The starting design was an antibody Fv modeled against a reductase C-terminal domain-containing protein from Actinomycetes, possibly just one domain of it. Structures and binding effects alike were computed, and none has been tested experimentally.

Target: MKPPYFWSDQYGSRIQFAGSTHPDDEISIEEGSCEERSFLATYRRGGHVTGVLGVDQPRLFARWRRQLAAVPTPV

Starting design: VH: EVQLQESGPSLVKPSQTLSLTCSVTGDSIDIIIWSWIRKFPGNKLEYMGYIFRGVVLDYHPSLKSRISITRDTSKNQYYLQLNSVTTEDTATYYCASLEKGVWGAGTTVTVSS VL: DIVLTQSPATLSVTPGDSVSLSCRASQSVSNKLHWYQQKSHESPRLLIKYASTLVSGIPSRFSGSGSGTDFTLSINSVETEDFGMYFCQQSDSYPVTFGGGTKLEIK

Co-folded model of the target and the binder:
């Protein structure tokens, strides 16, 4: 199954999110900055990326979204 | 259905910090983007900033040096702090979500000696 | 910043009249223009999104039109519950901005 996906353009930026979050997640800016109004953030739990947030970073967001682990379909 | 309610002081002295709470009912605050918006005397509206899942996505350029938006998922609340207020910060403050098209009723804050 | 200029500032009408409210943007916002109603002591209420899409639950007497820089909110046969303030808001460009409003009041 693909991770859940959220999208918005109602704030003057392209905002994209995939995956899940938890209050205990470690949030990191992997590229860009809030000052530039263009960045990619990751949400990690137990050393694993479980969510990705992109602001005006559609190509990098797509790359990270593809890297999110999906639960294998049962055989 | 999502409902929003602002709360906080109605009077703040110049140079102090304005602190407001938005309480959300009817859904989790981590599913969409939440924002603060204010309306000045004379009906001018200003977008202040917005947060999504614990990450502030941006602040209005004129406010970046003195604004903070945070959230507490366990209380289903998000917060505004505005430092070093002046009389020009007198306004009605709203919490809102553009995706849901919902706003709180607003809380009027006067900055005065 | 994109300036949204609303006109007229005040519009006095009798229930049953049909009206049009104008919002003009200082540069193109394509179709990313939204309309809100705010009655006294109430929360703003989204009426129209993306210039012309009526929000679920909003009466069909409300409609929106326009693109680029010129937008219109129309109310066919104004009802007494429609009196209040109307704002446009653009979401095309940072920062998000609002118009100054049009007050719709009873004549």
């Amino acid at each position: 199954m693909k991770p859940p996906y959220f999208w918005s353009d109602q704030y003057g930026s392209r905002i994209q999110f995939a995956g899940s979050t938890h209050p205990d997640d470690e949030i990191s800016i992997e590229e860009g900055s809030c000052e530039e109004r263009s960045f990619l953030a990751t949400y990690r739990r137990g050393g694993h990326v479980t969510g990705v947030l992109g602001v005006d970073q559609p190509r990098l967001f797509a790359r990270w979204r593809r890297q999110l682990a999906a639960v294998p379909t049962p055989v | 259905e999502v409902q929003l309610q602002e709360s906080g002081p109605s009077l703040v002295k110049p140079s102090q910090t304005l602190s407001l709470t938005c309480s959300v009912t009817g859904d989790s605050i981590d599913i969409i983007i939440w924002s603060w918006i204010r309306k000045f005397p004379g009906n001018k509206l200003e977008y202040m900033g917005y947060i999504f899942r614990g990450v502030v996505l941006d602040y209005h350029p004129s406010l970046k040096s003195r604004i903070s938006i945070t959230r507490d998922t366990s209380k289903n609340q998000y917060y505004l702090q505005l430092n070093s207020v002046t009389t020009e910060d007198t306004a009605t403050y709203y919490c809102a979500s553009l995706e849901k098209g919902v706003w709180g009723a607003g809380t009027t804050v006067t900055v005065s000696s | 910043d994109i300036v949204l200029t609303q006109s007229p500032a005040t519009l006095s009408v009798t229930p049953g009249d049909s009206v049009s409210l104008s919002c003009r943007a200082s540069q193109s916002v394509s179709n990313k223009l939204h309309w809100y109603q705010q009655k006294s002591h109430e929360s703003p209420r989204l009426l129209i999104k993306y210039a012309s899409t009526l929000v679920s639950g909003i009466p069909s007497r409300f409609s929106g039109s326009g693109s680029g820089t010129d937008f219109t909110l129309s109310i066919n046969s104004v009802e007494t519950e429609d009196f209040g303030m109307y704002f446009c808001q653009q979401s095309d460009s940072y920062p998000v901005t609002f118009g100054g409003g049009t007050k719709l009041e009873i004549k």

Numbering runs sequentially along each chain, with HC and LC marking the antibody's heavy and light chains. The heavy chain's CDR-H1 and CDR-H2 lay across the target's strands, covering Phe6, Ile15, Phe17, Phe39, Tyr43 and Leu53. Next to this greasy surface, the target's loop residue Tyr11 was surrounded by side chains from both antibody chains, while CDR-L3 reached the target's Gly12 and Arg37.

## Design 1: HC Ile32Asn and HC Asp58Ser

HC Ile32, in CDR-H1, had rested on the target's Phe6, and HC Asp58, in CDR-H2, against its Arg37. In a word, the prediction for the pair was better, and this became the best design so far. Asn32 made no lasting contact, and Ser58 only grazed the target's Cys34 and Arg37. The contacts did not explain the gain, and neither mutation could be credited alone.

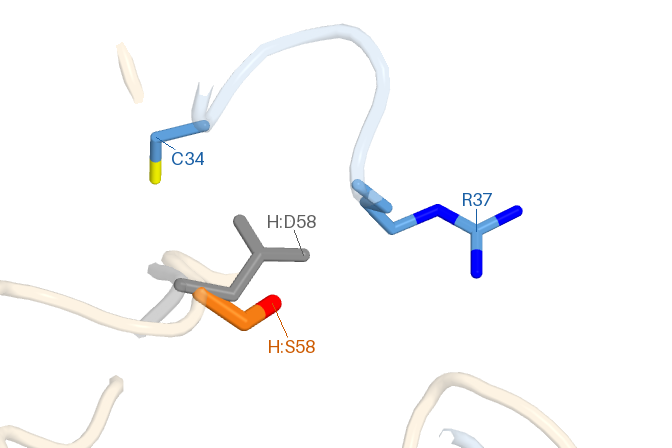
HC Asp58Ser near the target's Cys34 and Arg37, with the old side chain in gray, the new one in orange and target residues in blue. Only one of the repeated predictions is pictured each time, with dashes for its possible hydrogen bonds; the text counts only contacts that most of the models share.

## Design 2: LC Val96Tyr

LC Val96, in CDR-L3, had packed against the target's Tyr11. When tyrosine was modeled there, the complex was strongly destabilized, and the mutation was dropped. No reliable binding pose emerged. A second large ring may have crowded the space that Tyr11 occupied.

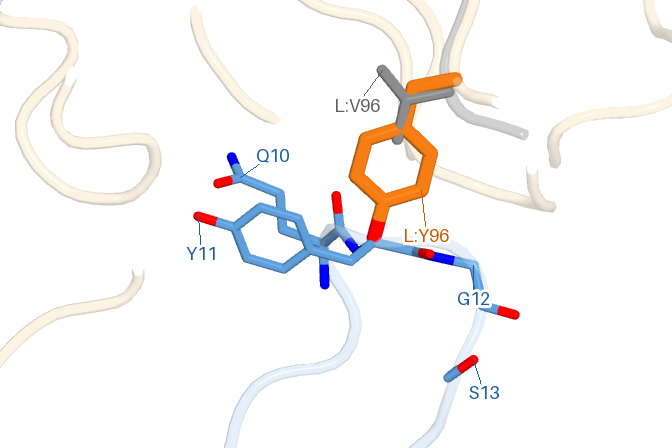
LC Val96Tyr laid onto the earlier design's pose, with the target's Gln10, Tyr11, Gly12 and Ser13.

## Design 3: HC Leu57Val

HC Leu57, in CDR-H2, had touched the target's Ile15 and Leu53. Valine gave a predicted affinity that was badly compromised, so leucine stayed. Val57 met the target's Phe39 and Val55 instead. HC Tyr50 and Phe52 picked up Ile15, but Tyr50 lost its hydrogen bond to the target's Tyr11 backbone. The shorter, beta-branched side chain probably fitted this hydrophobic patch less well.

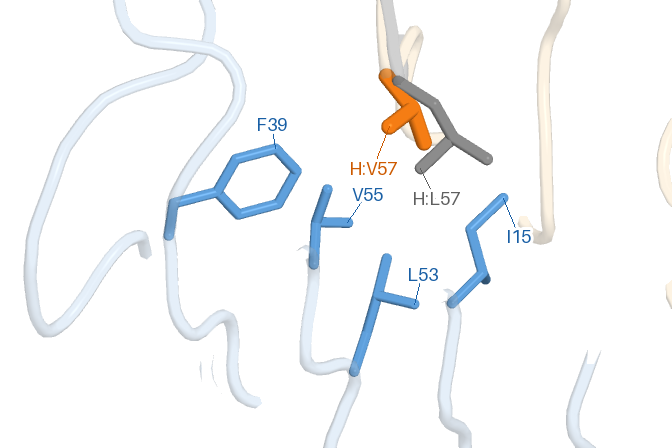
HC Leu57Val with the target's Ile15, Phe39, Leu53 and Val55.

## Design 4: HC Leu98Gly

HC Leu98, in CDR-H3, had leaned on the target's Tyr11. The short verdict on predicted binding was much worse, and glycine was not kept. The antibody took a different pose, with Gly98 making a backbone hydrogen bond to Val75 at the target's C-terminus. Removing the side chain likely opened a gap beside Tyr11 and loosened the loop.

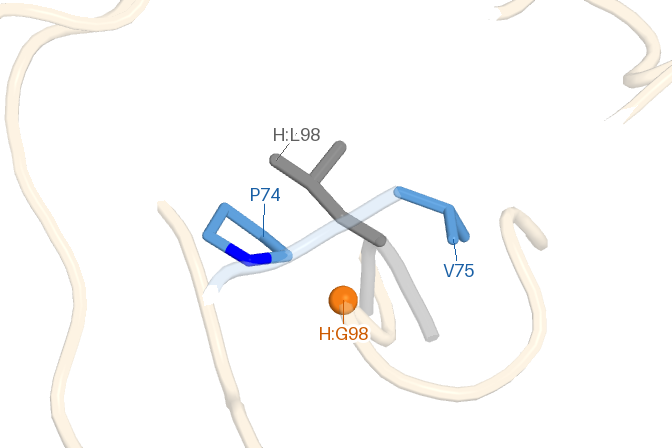
HC Leu98Gly near the target's Pro74 and Val75, with the old binder laid onto the new pose.

## Design 5: HC Ile33Phe

HC Ile33, in CDR-H1, had contacted the target's Phe6 and Tyr11. With phenylalanine, the modeled complex was stabilized, making this the best design so far. The ring spanned the target's Phe6, Ser8, Gln10 and Ile15, and its broad, flat face plausibly covered the strands better.

The neighbors adjusted too. HC Tyr50 gained the target's Gln10 but lost its hydrogen bond to the Tyr11 backbone, HC Phe52 traded Phe17 for Ile15, and LC Ser91 packed against Tyr11 as HC Leu98 eased away.

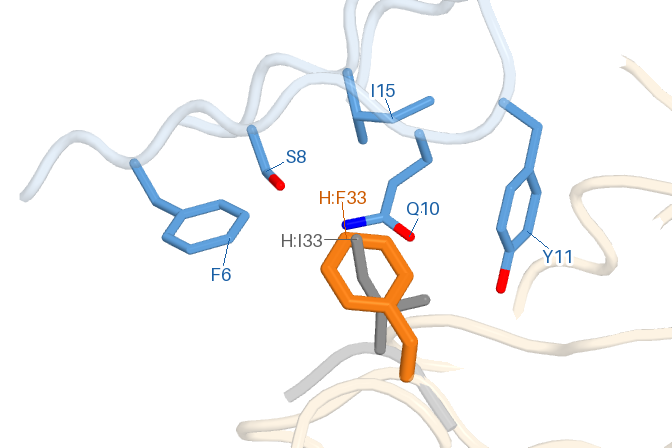
HC Ile33Phe with the target's Phe6, Ser8, Gln10, Tyr11 and Ile15.

## Design 6: HC Asp30Phe

HC Asp30, in CDR-H1, had hydrogen-bonded to the target's Thr21. Introduced here, phenylalanine lowered the expected affinity and was set aside. It lay against the target's Thr21 and His22, while HC Phe33 lost Ser8 and HC Tyr50 lost Gln10. This polar loop seemed better served by a hydrogen bond than by added bulk.

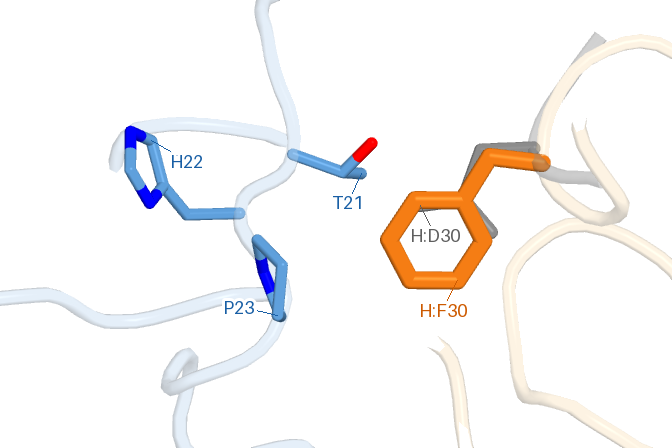
HC Asp30Phe with the target's Thr21, His22 and Pro23.

## Design 7: LC Val96Tyr with HC Phe33 in place

LC Val96 still sat against the target's Tyr11 when tyrosine was tried on the newer background. Summed up briefly, the prediction was far worse, and valine remained. Again the model found no dependable pose, which suggested that the change at HC 33 had made no room for a ring here.

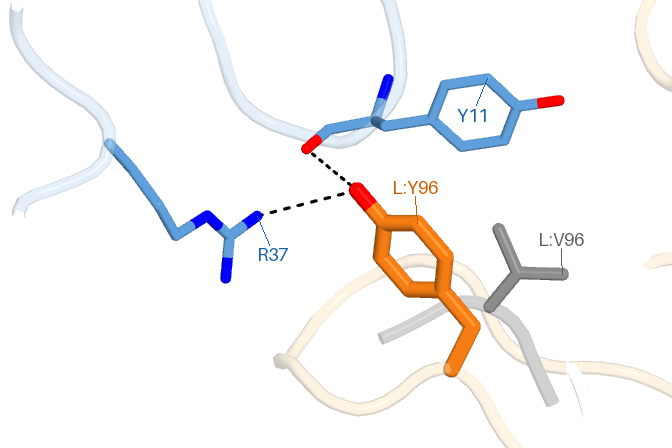
LC Val96Tyr with the target's Tyr11 and Arg37.

## Design 8: HC Tyr50Lys

HC Tyr50, in CDR-H2, had packed against the target's Gln10 and Tyr11. When lysine was modeled, the complex was greatly destabilized, so tyrosine was retained. Lys50 touched and hydrogen-bonded to Tyr11 but lost Gln10, and LC Asp92 gained a backbone hydrogen bond to the target's Gly12. A flexible, charged chain was presumably a poor substitute for an aromatic wall.

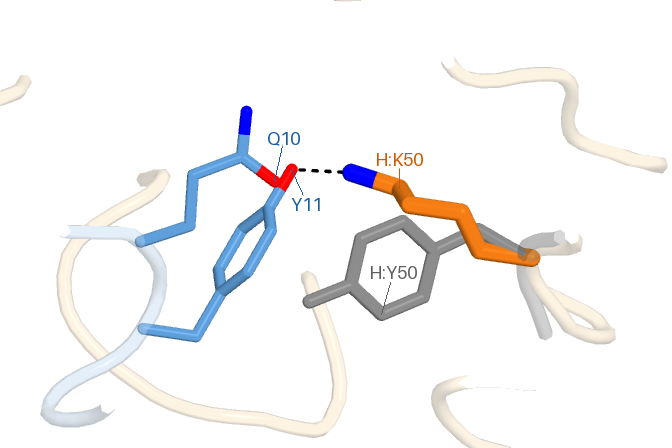
HC Tyr50Lys with the target's Gln10 and Tyr11.

## Design 9: HC Phe33Tyr

HC Phe33 had covered the target's Phe6, Ser8, Gln10 and Ile15. Tyrosine gave a sharply reduced predicted affinity and was discarded. The variant had no trustworthy pose. Since only a hydroxyl had been added, I suspected that it either clashed or was buried without a partner, problems that isoleucine and phenylalanine would both avoid.

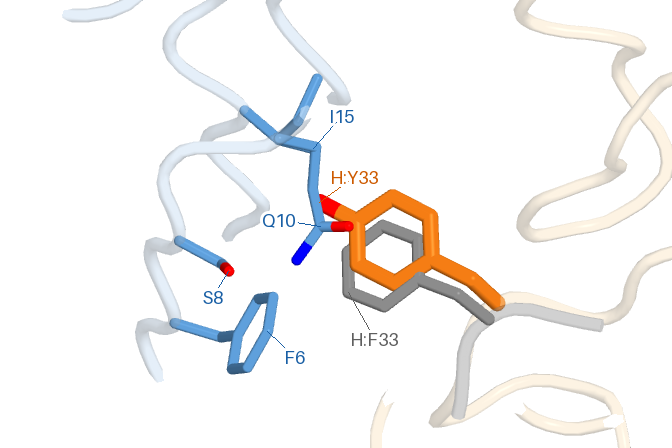
HC Phe33Tyr laid onto the earlier design's pose, with the target's Phe6, Ser8, Gln10 and Ile15.

## Design 10: HC Arg53Lys

HC Arg53, in CDR-H2, had lain along the target's Phe17, Thr21 and Tyr43, with its backbone hydrogen-bonded to Tyr43. My one-word summary of the prediction was better, and this became the best design so far. Lysine preserved all those contacts, and LC Tyr94 gained a backbone hydrogen bond to the target's Tyr11. The slimmer side chain may have let the antibody settle more comfortably, though the local contacts offered no explanation.

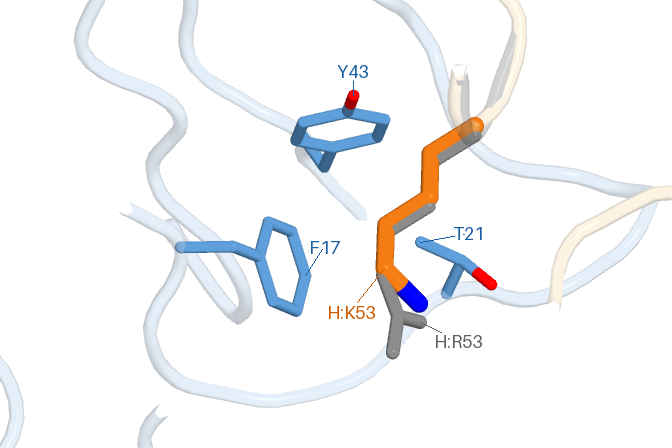
HC Arg53Lys with the target's Phe17, Thr21 and Tyr43.

## Design 11: LC Asp92Tyr

LC Asp92, in CDR-L3, had made a backbone hydrogen bond with the target's Gly12. Modeling tyrosine there destabilized the complex severely, and the mutation was rejected. The hydrogen bond survived, so the contacts did not account for the loss. Aspartate may have mattered for its charge or for the shape of the loop.

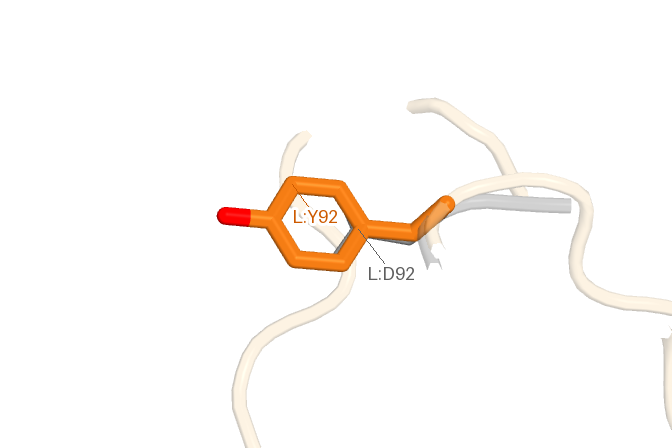
LC Asp92Tyr, with no target residue close enough to be drawn.

## Design 12: HC Glu99Asp

HC Glu99, in CDR-H3, had by now only brushed the target's Gln10. With aspartate, predicted affinity was essentially conserved, and the best design so far kept glutamate. Asp99 hydrogen-bonded to Gln10, but an exposed hydrogen bond often adds little because water competes for it.

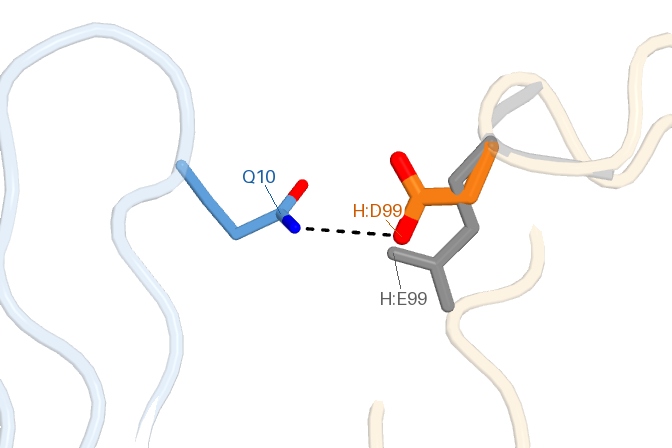
HC Glu99Asp with the target's Gln10.

## Design 13: HC Glu99Asp and LC Asp92Tyr

This design combined mutations at HC Glu99, which had skimmed the target's Gln10, and LC Asp92, whose backbone had bonded to Gly12. The computed result, put simply, was much worse, and neither was carried forward. Asp99 now hydrogen-bonded to the target's Tyr11 and Tyr92 kept the Gly12 bond, but LC Tyr94 lost its backbone bond to Tyr11. Given the single mutations, Tyr92 was the likely cause.

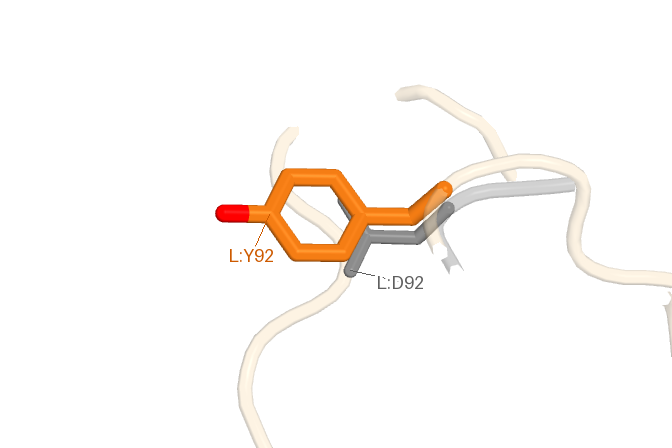
LC Asp92Tyr in the design that also carried HC Glu99Asp, with no target residue close enough to be drawn.

## Design 14: HC Trp34Leu and LC Asp92Tyr

HC Trp34, in CDR-H1, had no persistent target contact, while LC Asp92 had its backbone bond to the target's Gly12. When both mutations were modeled, the complex was heavily destabilized, and both were dropped. The pose shifted, leaving Tyr92 barely within reach of Gly12 and Leu34 still out of contact. HC Asp30 lost its bond to the target's Thr21, and HC Phe33 and Tyr50 lost Gln10. Trp34 may have supported its loop from within, but Tyr92 was costly enough alone that I could not judge Leu34 separately.

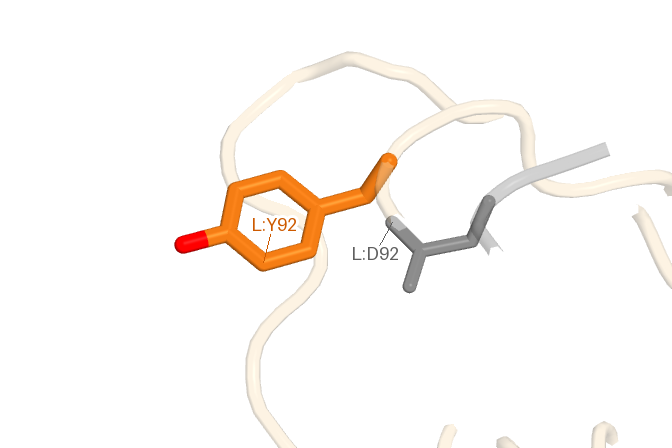
LC Asp92Tyr in the design that also carried HC Trp34Leu, with no target residue close enough to be drawn.

## Design 15: HC Lys53Glu

HC Lys53 had stretched across the target's Phe17, Thr21 and Tyr43. Glutamate gave a predicted affinity that was seriously compromised, so lysine stayed. Glu53 kept the Tyr43 contacts and hydrogen-bonded to Thr21, but gave up Phe17 to HC Ile31 and Phe52. HC Asp30 lost its Thr21 bond, and HC Phe33 and Tyr50 lost Gln10. A new salt bridge from LC Lys32 to the target's Asp9 did not compensate. The site apparently preferred a long, positive side chain, perhaps partly because a second acid competed with Asp30 for Thr21.

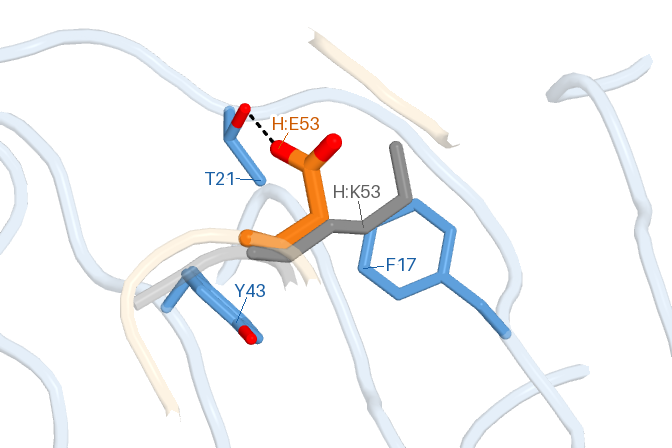
HC Lys53Glu with the target's Phe17, Thr21 and Tyr43.

## Design 16: HC Leu98Phe

HC Leu98 had only light contact with the target's Tyr11 in this background. In brief, phenylalanine was predicted to be far worse, and it was not adopted. The ring packed against the target's Gln10, which HC Tyr50 lost, while LC Ser91 gained a backbone hydrogen bond to Tyr11. Taken with the glycine result, this suggested a space suited to something leucine-sized.

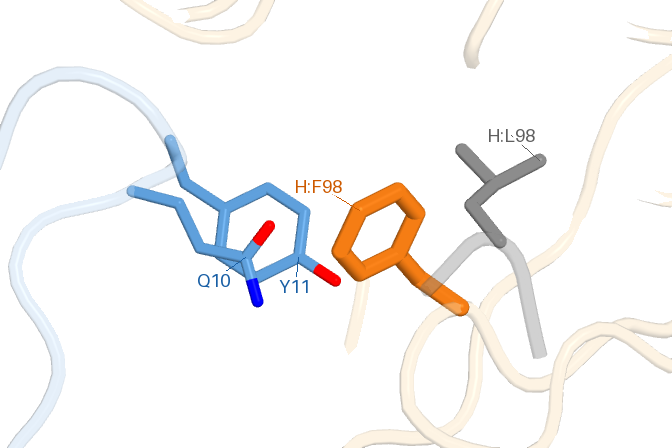
HC Leu98Phe with the target's Gln10 and Tyr11.

## Design 17: HC Ile31Asn

HC Ile31, in CDR-H1, had made no consistent contact with the target. When asparagine was modeled, the complex was practically unaffected, and isoleucine stayed. Asn31 also remained clear of the target, which probably explained the tolerance.

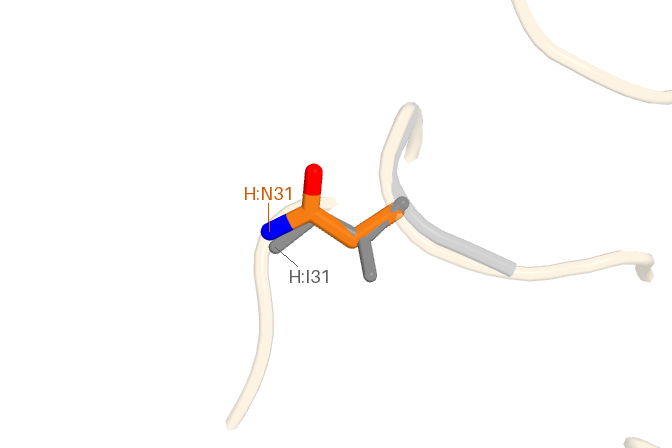
HC Ile31Asn, with no target residue close enough to be drawn.

## The final design and what the target wanted

The best design overall was design 10, carrying HC Ile32Asn, Ile33Phe, Arg53Lys and Asp58Ser. It was predicted to bind far better than the start, and its interface was modeled with confidence.

Final design: VH: EVQLQESGPSLVKPSQTLSLTCSVTGDSIDINFWSWIRKFPGNKLEYMGYIFKGVVLSYHPSLKSRISITRDTSKNQYYLQLNSVTTEDTATYYCASLEKGVWGAGTTVTVSS VL: DIVLTQSPATLSVTPGDSVSLSCRASQSVSNKLHWYQQKSHESPRLLIKYASTLVSGIPSRFSGSGSGTDFTLSINSVETEDFGMYFCQQSDSYPVTFGGGTKLEIK

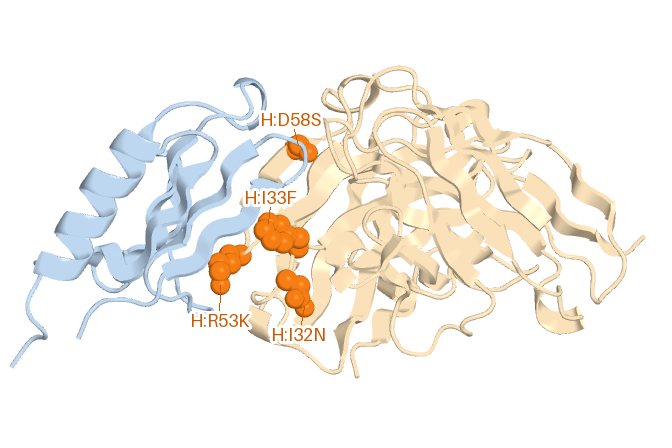
The whole final complex, with the target in pale blue, the binder in pale orange and the side chains that differ from the start as orange spheres.

The predictions favored hydrophobic cover for the target's strands: phenylalanine at HC 33 over Phe6 and Ile15, and leucine at HC 57 against Ile15. HC Phe52 and Val55 extended that cover to Leu53 and Phe39, although neither was varied. Around the target's Gln10 and Tyr11, the preferred arrangement was an aromatic HC Tyr50, a mid-sized HC Leu98 and a small LC Val96, with the CDR-L3 backbone bonding to Tyr11 and Gly12. Toward the target's Thr21 and Tyr43, the models favored a hydrogen-bonding aspartate at HC 30 and a long, positive residue at HC 53, with lysine ahead of arginine. HC 31 and HC 99 tolerated the one change tried at each.

The predictions argued against tyrosine at HC 33, LC 92 or LC 96, phenylalanine at HC 30 or HC 98, trimming HC 57 or HC 98, lysine at HC 50 and an acid at HC 53. New hydrogen bonds or salt bridges did not rescue predicted binding when the close fit around these positions was disturbed.